The target is an SMI1/KNR4 family protein from Flavobacteriaceae.

Target sequence: MTAAEFKKEWKPDDFFGWTEFSPEQLKRTTLSVSTKDFLKGGFPENAAPFLSFGLGDFGGKFRTVSEYYNGYHSLGTDAGKYWVFGVDGAGNPICMDAGTNDRIVLLDHEDKFQLDSIINKNVAELARCLVAYKKINEQIRAEFGQRGIADAKYSPKHIAELQKAFQEINPDIFTESDFWRDSIDDLLQNC

Starting binder: SEKEDILDFAAELLSQGLTEEEMLDSFFDYIEENFDIDDLSEGMADVVDYVVFQIFAFAKRRQ

The predicted pose of the binder on its target:
Amino acid sequence: MTAAEFKKEWKPDDFFGWTEFSPEQLKRTTLSVSTKDFLKGGFPENAAPFLSFGLGDFGGKFRTVSEYYNGYHSLGTDAGKYWVFGVDGAGNPICMDAGTNDRIVLLDHEDKFQLDSIINKNVAELARCLVAYKKINEQIRAEFGQRGIADAKYSPKHIAELQKAFQEINPDIFTESDFWRDSIDDLLQNC
Amino acid sequence: SEKEDILDFAAELLSQGLTEEEMLDSFFDYIEENFDIDDLSEGMADVVDYVVFQIFAFAKRRQ
């Protein structure tokens, strides 16, 4: 999936914003060319399941965990390689780890920014997973109305479709990504 | 904007010490009072779902 395809499938509008990353913002990062090229196409400001992306909370500038949190350091990890570009609903930073080929990770802001979970192997795979999640939410709304997710009106069959979509993106996703594995488990518990 | 109004209501709602069920019911009461829930744009419907996931995340963390 290219960045242009991602934006087209996402269908940004005036209500659910789209953030863009400038070449000047990206230049200071140690991210790969492929990661920078993808990010130049932009990213959604908000995505299910309660993720936020962009630099607004970070002064409009890409910073590493060590730069942003000023001398704080992770146990056994080089915080100077975690480039922050988002946050989850609990205030945990979403980072691109330049030390492991720009994989997408969630850090625990309450435990010295240690690695909490692995989300995806790269930003393009994350984008594909976010689109798949958005599509299943749209299907559940179409079948059960706007309260379909809140009232758990979906079935294990809907969640199996999401699992299949994730596995088509990456056959090893549930081994590699504790974030997506836990997300699927949470949805299944509510059925 | 309408998005900002919804997100502001959600933020205030999370501060009130409510249960997950109470937060969901209060949020959808707000949506039904201020919007036509049967005629939401795709973007607005996505914002509503995003707040539902926000409520889930907040309720889980309080356990």

None of these binders was made or tested, and every structure and binding effect described is a prediction.

The first round applied F28D/I37N to the starting binder, the initial template. Binder Phe28 had rested against target Gln146, Arg147 and Ala150, and Ile37 against Gln146. With both edits, the binder's predicted hold loosened greatly, and no reliable bound arrangement emerged. Replacing two hydrophobic side chains with small polar ones probably stripped the cover from this target loop, though their separate costs were unknown.

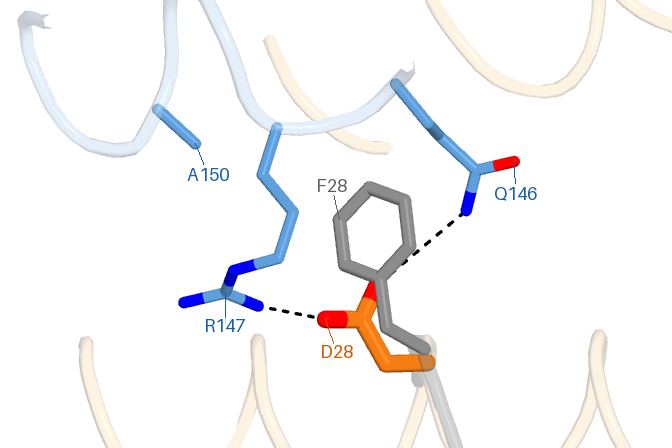
F28D beside target Gln146, Arg147 and Ala150, with the old side chain gray, the new one orange and target residues blue. Each close-up shows one of several predicted models, with close polar atoms joined by dashes; the text counts only contacts that most of the models share.

Round two tried I37E/E42D, replacing the same binder isoleucine and a glutamate that only grazed target Lys11, Asp13 and Arg141. The variant's predicted engagement faded. Glu37 found no lasting partner and Asp42 stayed peripheral. Lost packing on Gln146 or the added charge may have contributed, but neither edit was tested alone.

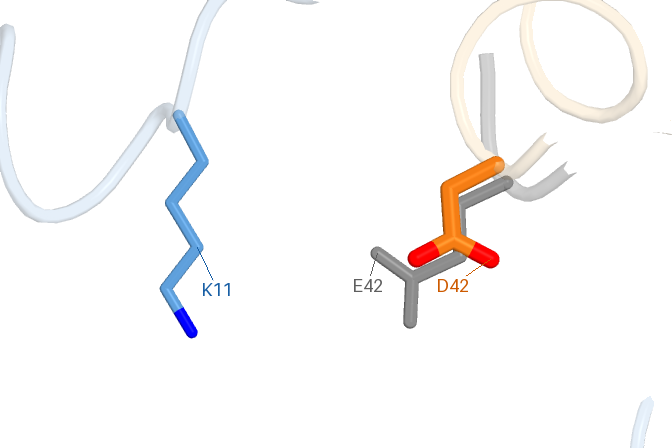
E42D near target Lys11.

Round three made D49R in the binder's third helix, where Asp49 had formed a salt bridge with target Arg141 and a hydrogen bond with Gln146. Computed affinity decreased sharply as a result, and the binder could not be placed with confidence. The likely cause was a positive charge facing Arg141, turning attraction into repulsion.

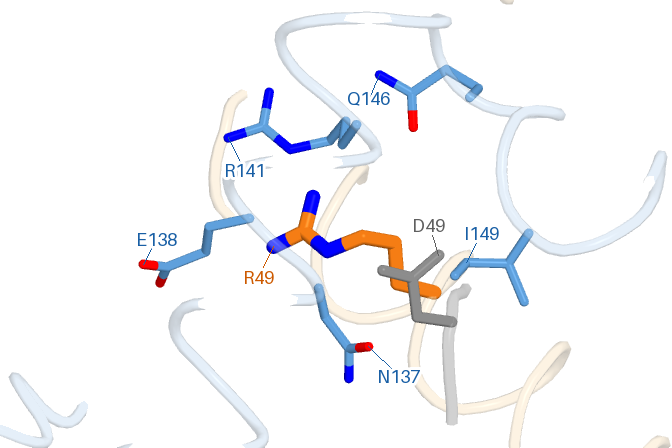
D49R among target Asn137, Glu138, Arg141, Gln146 and Ile149.

Round four tested A45S. Binder Ala45 had lain against target Arg141 and bonded through its backbone to Gln146. The modelled hold was essentially unchanged, so the template stayed. Ser45 retained both partners, while binder Val48 and Asp49 lost their contacts with Gln146. A small polar residue apparently fit without adding anything.

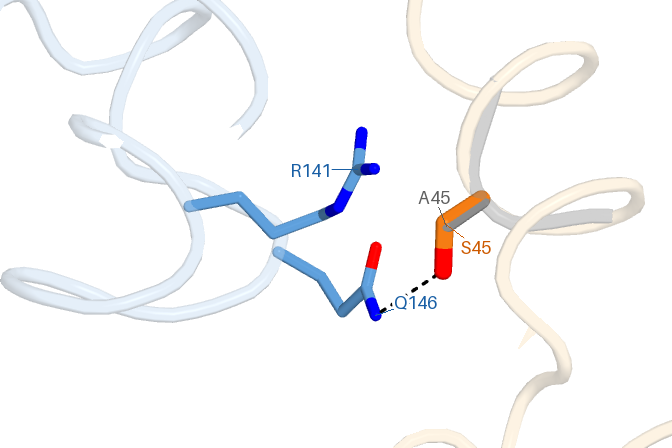
A45S beside target Arg141 and Gln146.

Round five introduced K60Y where the binder's lysine had paired with target Asp186. Engagement was predicted to weaken. Tyr60 made no persistent contact, suggesting that a neutral ring could not replace the charge pair.

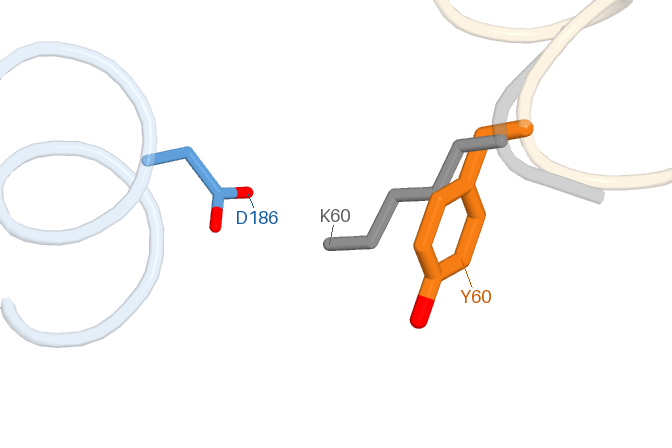
K60Y near target Asp186.

Round six combined V48L/V52E, at binder valines that had touched target Gln146 and Ala150, respectively. Predicted affinity fell steeply, leaving no dependable model of the complex. A carboxylate against the nonpolar Ala150 was a plausible cause, although leucine's different shape could also have mattered.

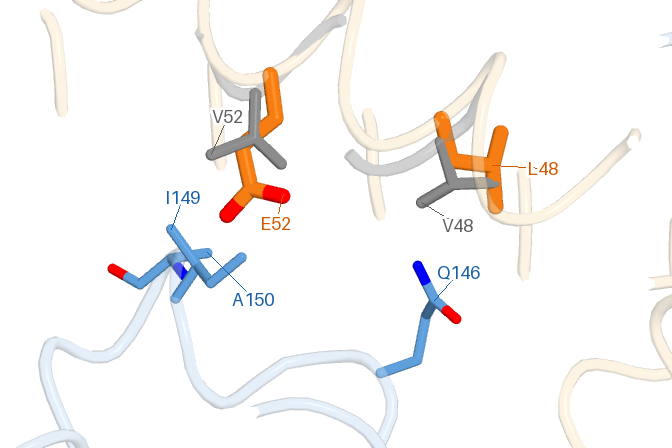
V48L/V52E beside target Gln146, Ile149 and Ala150.

Round seven made V48I alone, again at the binder's contact with target Gln146. The computed hold stayed about the same, and the edit was set aside. Ile48 met Gln146 as valine had, so the extra carbon seemed to be tolerated without reaching anything new.

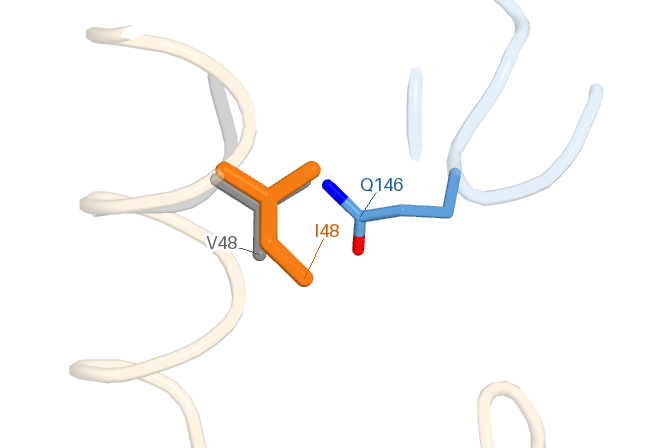
V48I against target Gln146.

Round eight tried R61K at a binder arginine that had leaned on target Ala90. Predicted engagement remained steady, and the template kept its arginine. Lys61 only brushed Ala90 and Glu110, which suggested that close packing here counted for little.

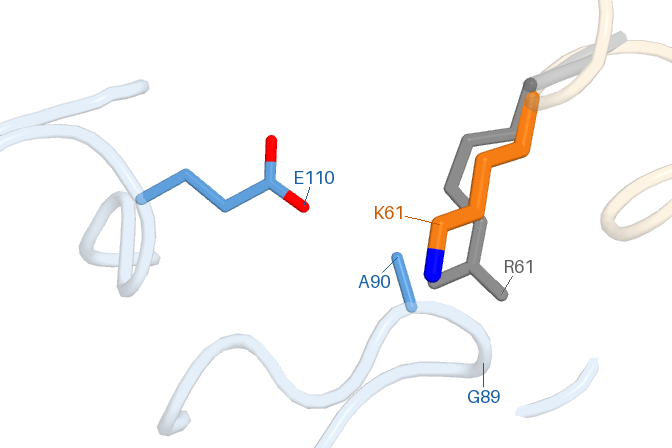
R61K near target Gly89, Ala90 and Glu110.

Round nine paired D46N/A57V. Binder Asp46 had touched target Phe16 and bridged to Lys134 and Arg141, while lying near the like-charged Glu138; Ala57 had scarcely reached target Phe50. Modelled affinity held level, and neither edit was kept. Asn46 stayed on Phe16 and hydrogen-bonded to Arg141, and Val57 settled on Phe50. Relieved repulsion and added packing may have offset the lost salt bridges.

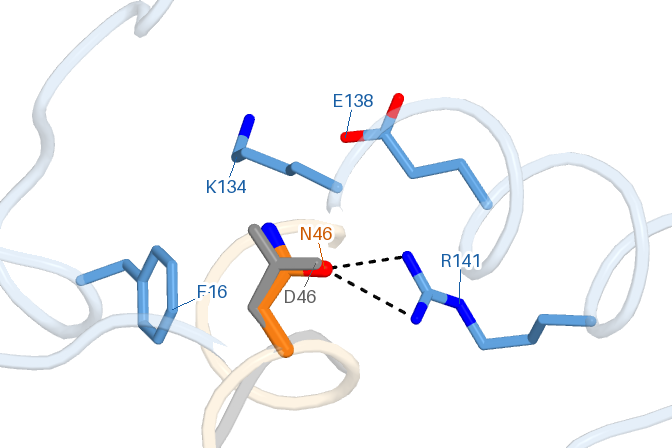
D46N among target Phe16, Lys134, Glu138 and Arg141.

Round ten tested F53T. The binder's ring had sat among target Ala48, Pro49, Phe50, Tyr133, Asn137 and Ile149. With threonine, the predicted hold slackened. Thr53 reached only Pro49 and Phe50, bonding to the latter's backbone, and binder residues 45, 48 and 49 lost contacts with Gln146. Minor packing gains elsewhere apparently could not make up for an underfilled pocket.

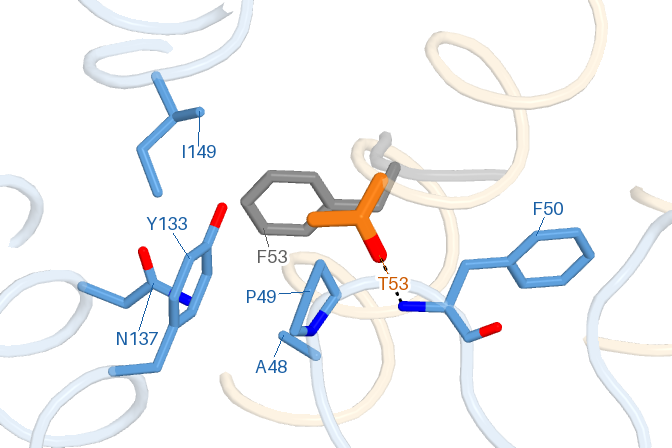
F53T among target Ala48, Pro49, Phe50, Tyr133, Asn137 and Ile149.

Round eleven made D49K, returning to the binder aspartate that engaged target Arg141 and Gln146. Computed engagement dropped drastically, with no trustworthy binding position. Lysine behaved as arginine had, supporting the inference that positive charge was unwelcome beside Arg141.

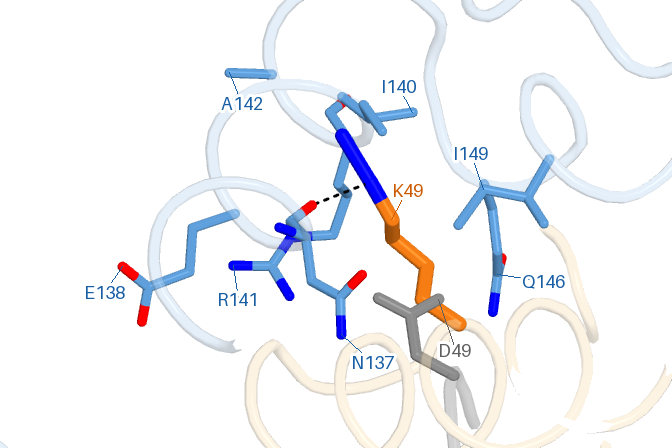
D49K amid target residues including Glu138, Arg141 and Gln146.

Round twelve tried D49W/R61A, replacing that aspartate along with the binder arginine on target Ala90. Affinity was predicted to decrease. Trp49 lay against Asn137 and Arg141 and bonded to the Gln146 backbone, while Ala61 lost touch with the target. Binder Asp46 also lost its bridge to Lys134 and neared the like-charged Asp13, and residues 45 and 48 let go of Gln146. The ring probably compensated poorly for the salt bridge, though R61A may have shared the cost.

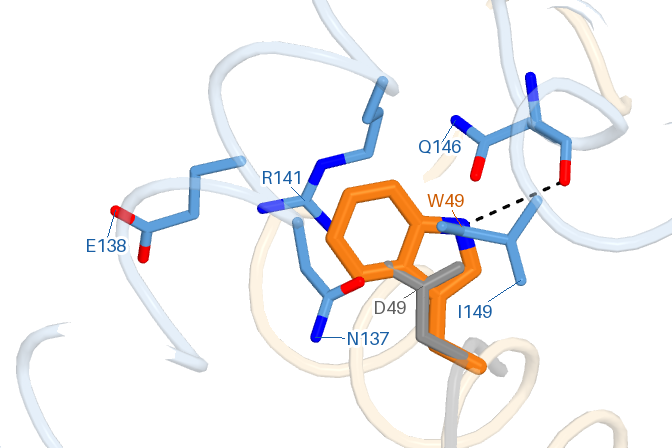
D49W among target Asn137, Glu138, Arg141, Gln146 and Ile149.

Round thirteen introduced Y50W. Binder Tyr50 had contacted target Phe16, Asn46, Ala47 and Phe50, with hydrogen bonds to Asn46, Ser52 and the Leu51 backbone. The modelled hold tightened, and this variant became the template. Trp50 spread across Asn46, Ala47, Phe50, Leu51 and Gly89 and bonded to the backbones of Ala47 and Leu51, while binder Ala57 came onto Phe50. The broader ring probably filled the site better, outweighing lost contacts with target Phe16, Ser52, Asn137 and Gln146.

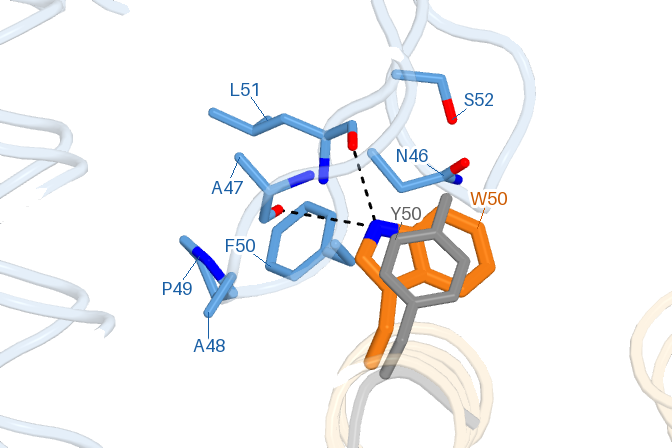
Y50W beside the target stretch from Asn46 to Ser52.

Round fourteen added V47L/F53Y. In the new template, binder Val47 had touched target Phe15, and Phe53 had met Ala48, Pro49, Phe50, Tyr133, Ile149 and Leu187. Predicted engagement intensified, and both edits joined the template. Leu47 spanned Phe15 and Phe16, while Tyr53 gave up Leu187 but packed against Asn137 and hydrogen-bonded to it. Binder Trp50 also reached Phe16, and Phe28 returned to Gln146. The longer aliphatic chain, the new hydroxyl or both could have produced the gain.

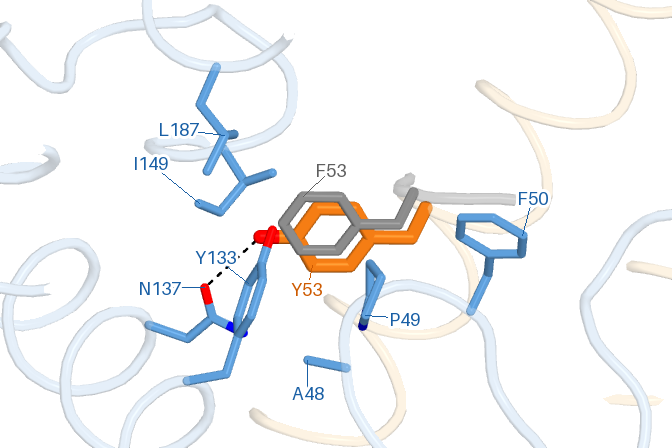
F53Y among target Ala48, Pro49, Phe50, Tyr133, Asn137, Ile149 and Leu187.

Round fifteen tested Q54N, where the binder's glutamine by then only skimmed target Phe50. Computed affinity increased, and the edit was carried forward. Asn54 packed against Phe50, although binder Val52 lost a contact with Ile149. The shorter amide may have sat more neatly by the ring, but these contacts explained the gain only partly.

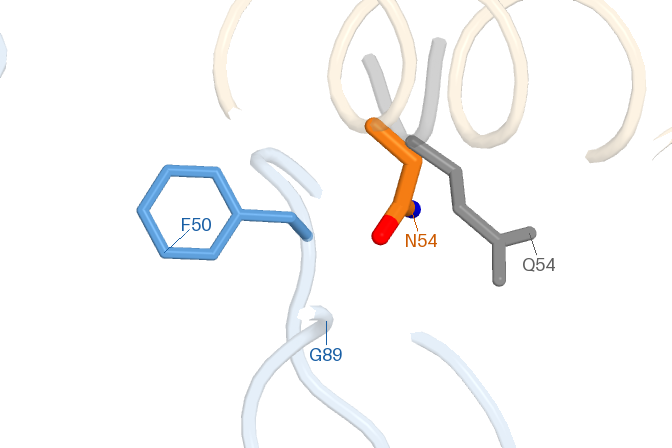
Q54N near target Phe50 and Gly89.

Round sixteen made I37Q/L40H at two binder loop residues that had both lain on target Gln146. The predicted hold barely changed, and the template stood. Gln37 had no stable contact and His40 only a faint one, while binder Leu24 gained packing on Ala150 and Ser41 a hydrogen bond to Asp13. The loop's packing thus seemed replaceable, making Ile37 alone an unlikely explanation for the earlier losses.

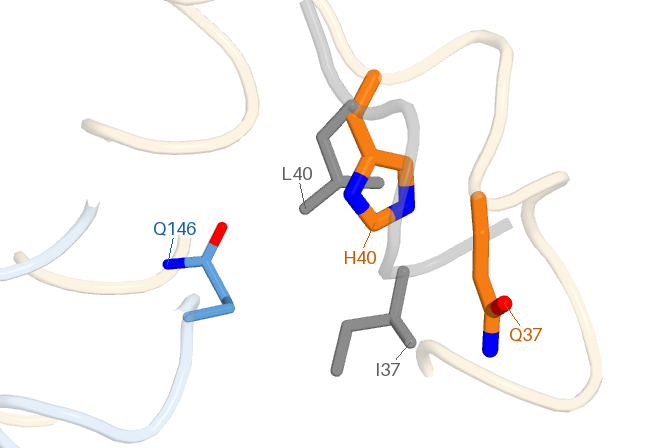
I37Q/L40H near target Gln146.

The best design carried V47L/Y50W/F53Y/Q54N. It had a confidently modelled interface and was predicted to bind far better than the starting binder.

Final binder: SEKEDILDFAAELLSQGLTEEEMLDSFFDYIEENFDIDDLSEGMADLVDWVVYNIFAFAKRRQ

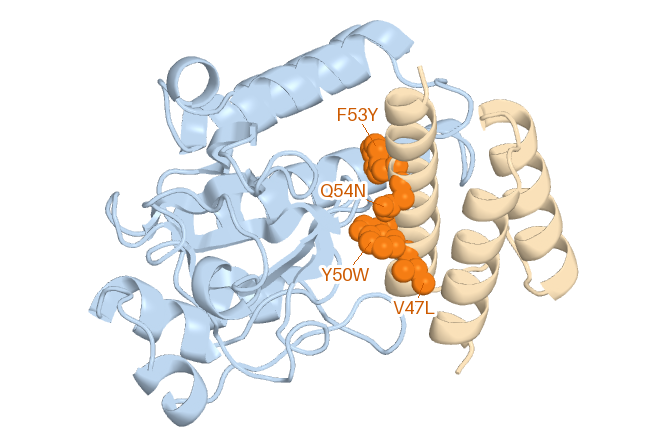
The final complex, with the target pale blue, the binder pale orange and the changed side chains as orange spheres.

The predictions favored an interface carried by the binder's third helix, with large aromatics at 50 and 53. Tryptophan at 50 suited the target's Asn46 to Leu51 stretch, and tyrosine at 53 reached from Pro49 to Tyr133, Asn137 and Ile149. Around them, the best model had leucine at 47 on target Phe15 and Phe16, and a short amide at 54 on Phe50. The charges worth keeping were binder Asp49 opposite target Arg141 and binder Lys60 opposite target Asp186. Hydrophobic residues at binder positions 28, 48 and 52 covered the target's Gln146 to Ala150 loop, while positions 45, 46, 57 and 61 accepted conservative edits.

The clearest things to avoid were a positive charge at binder position 49, a small residue at 53 and trading Lys60 for a neutral ring. Acidic residues at 28 and 52 also looked hazardous, though each was tried only alongside another edit.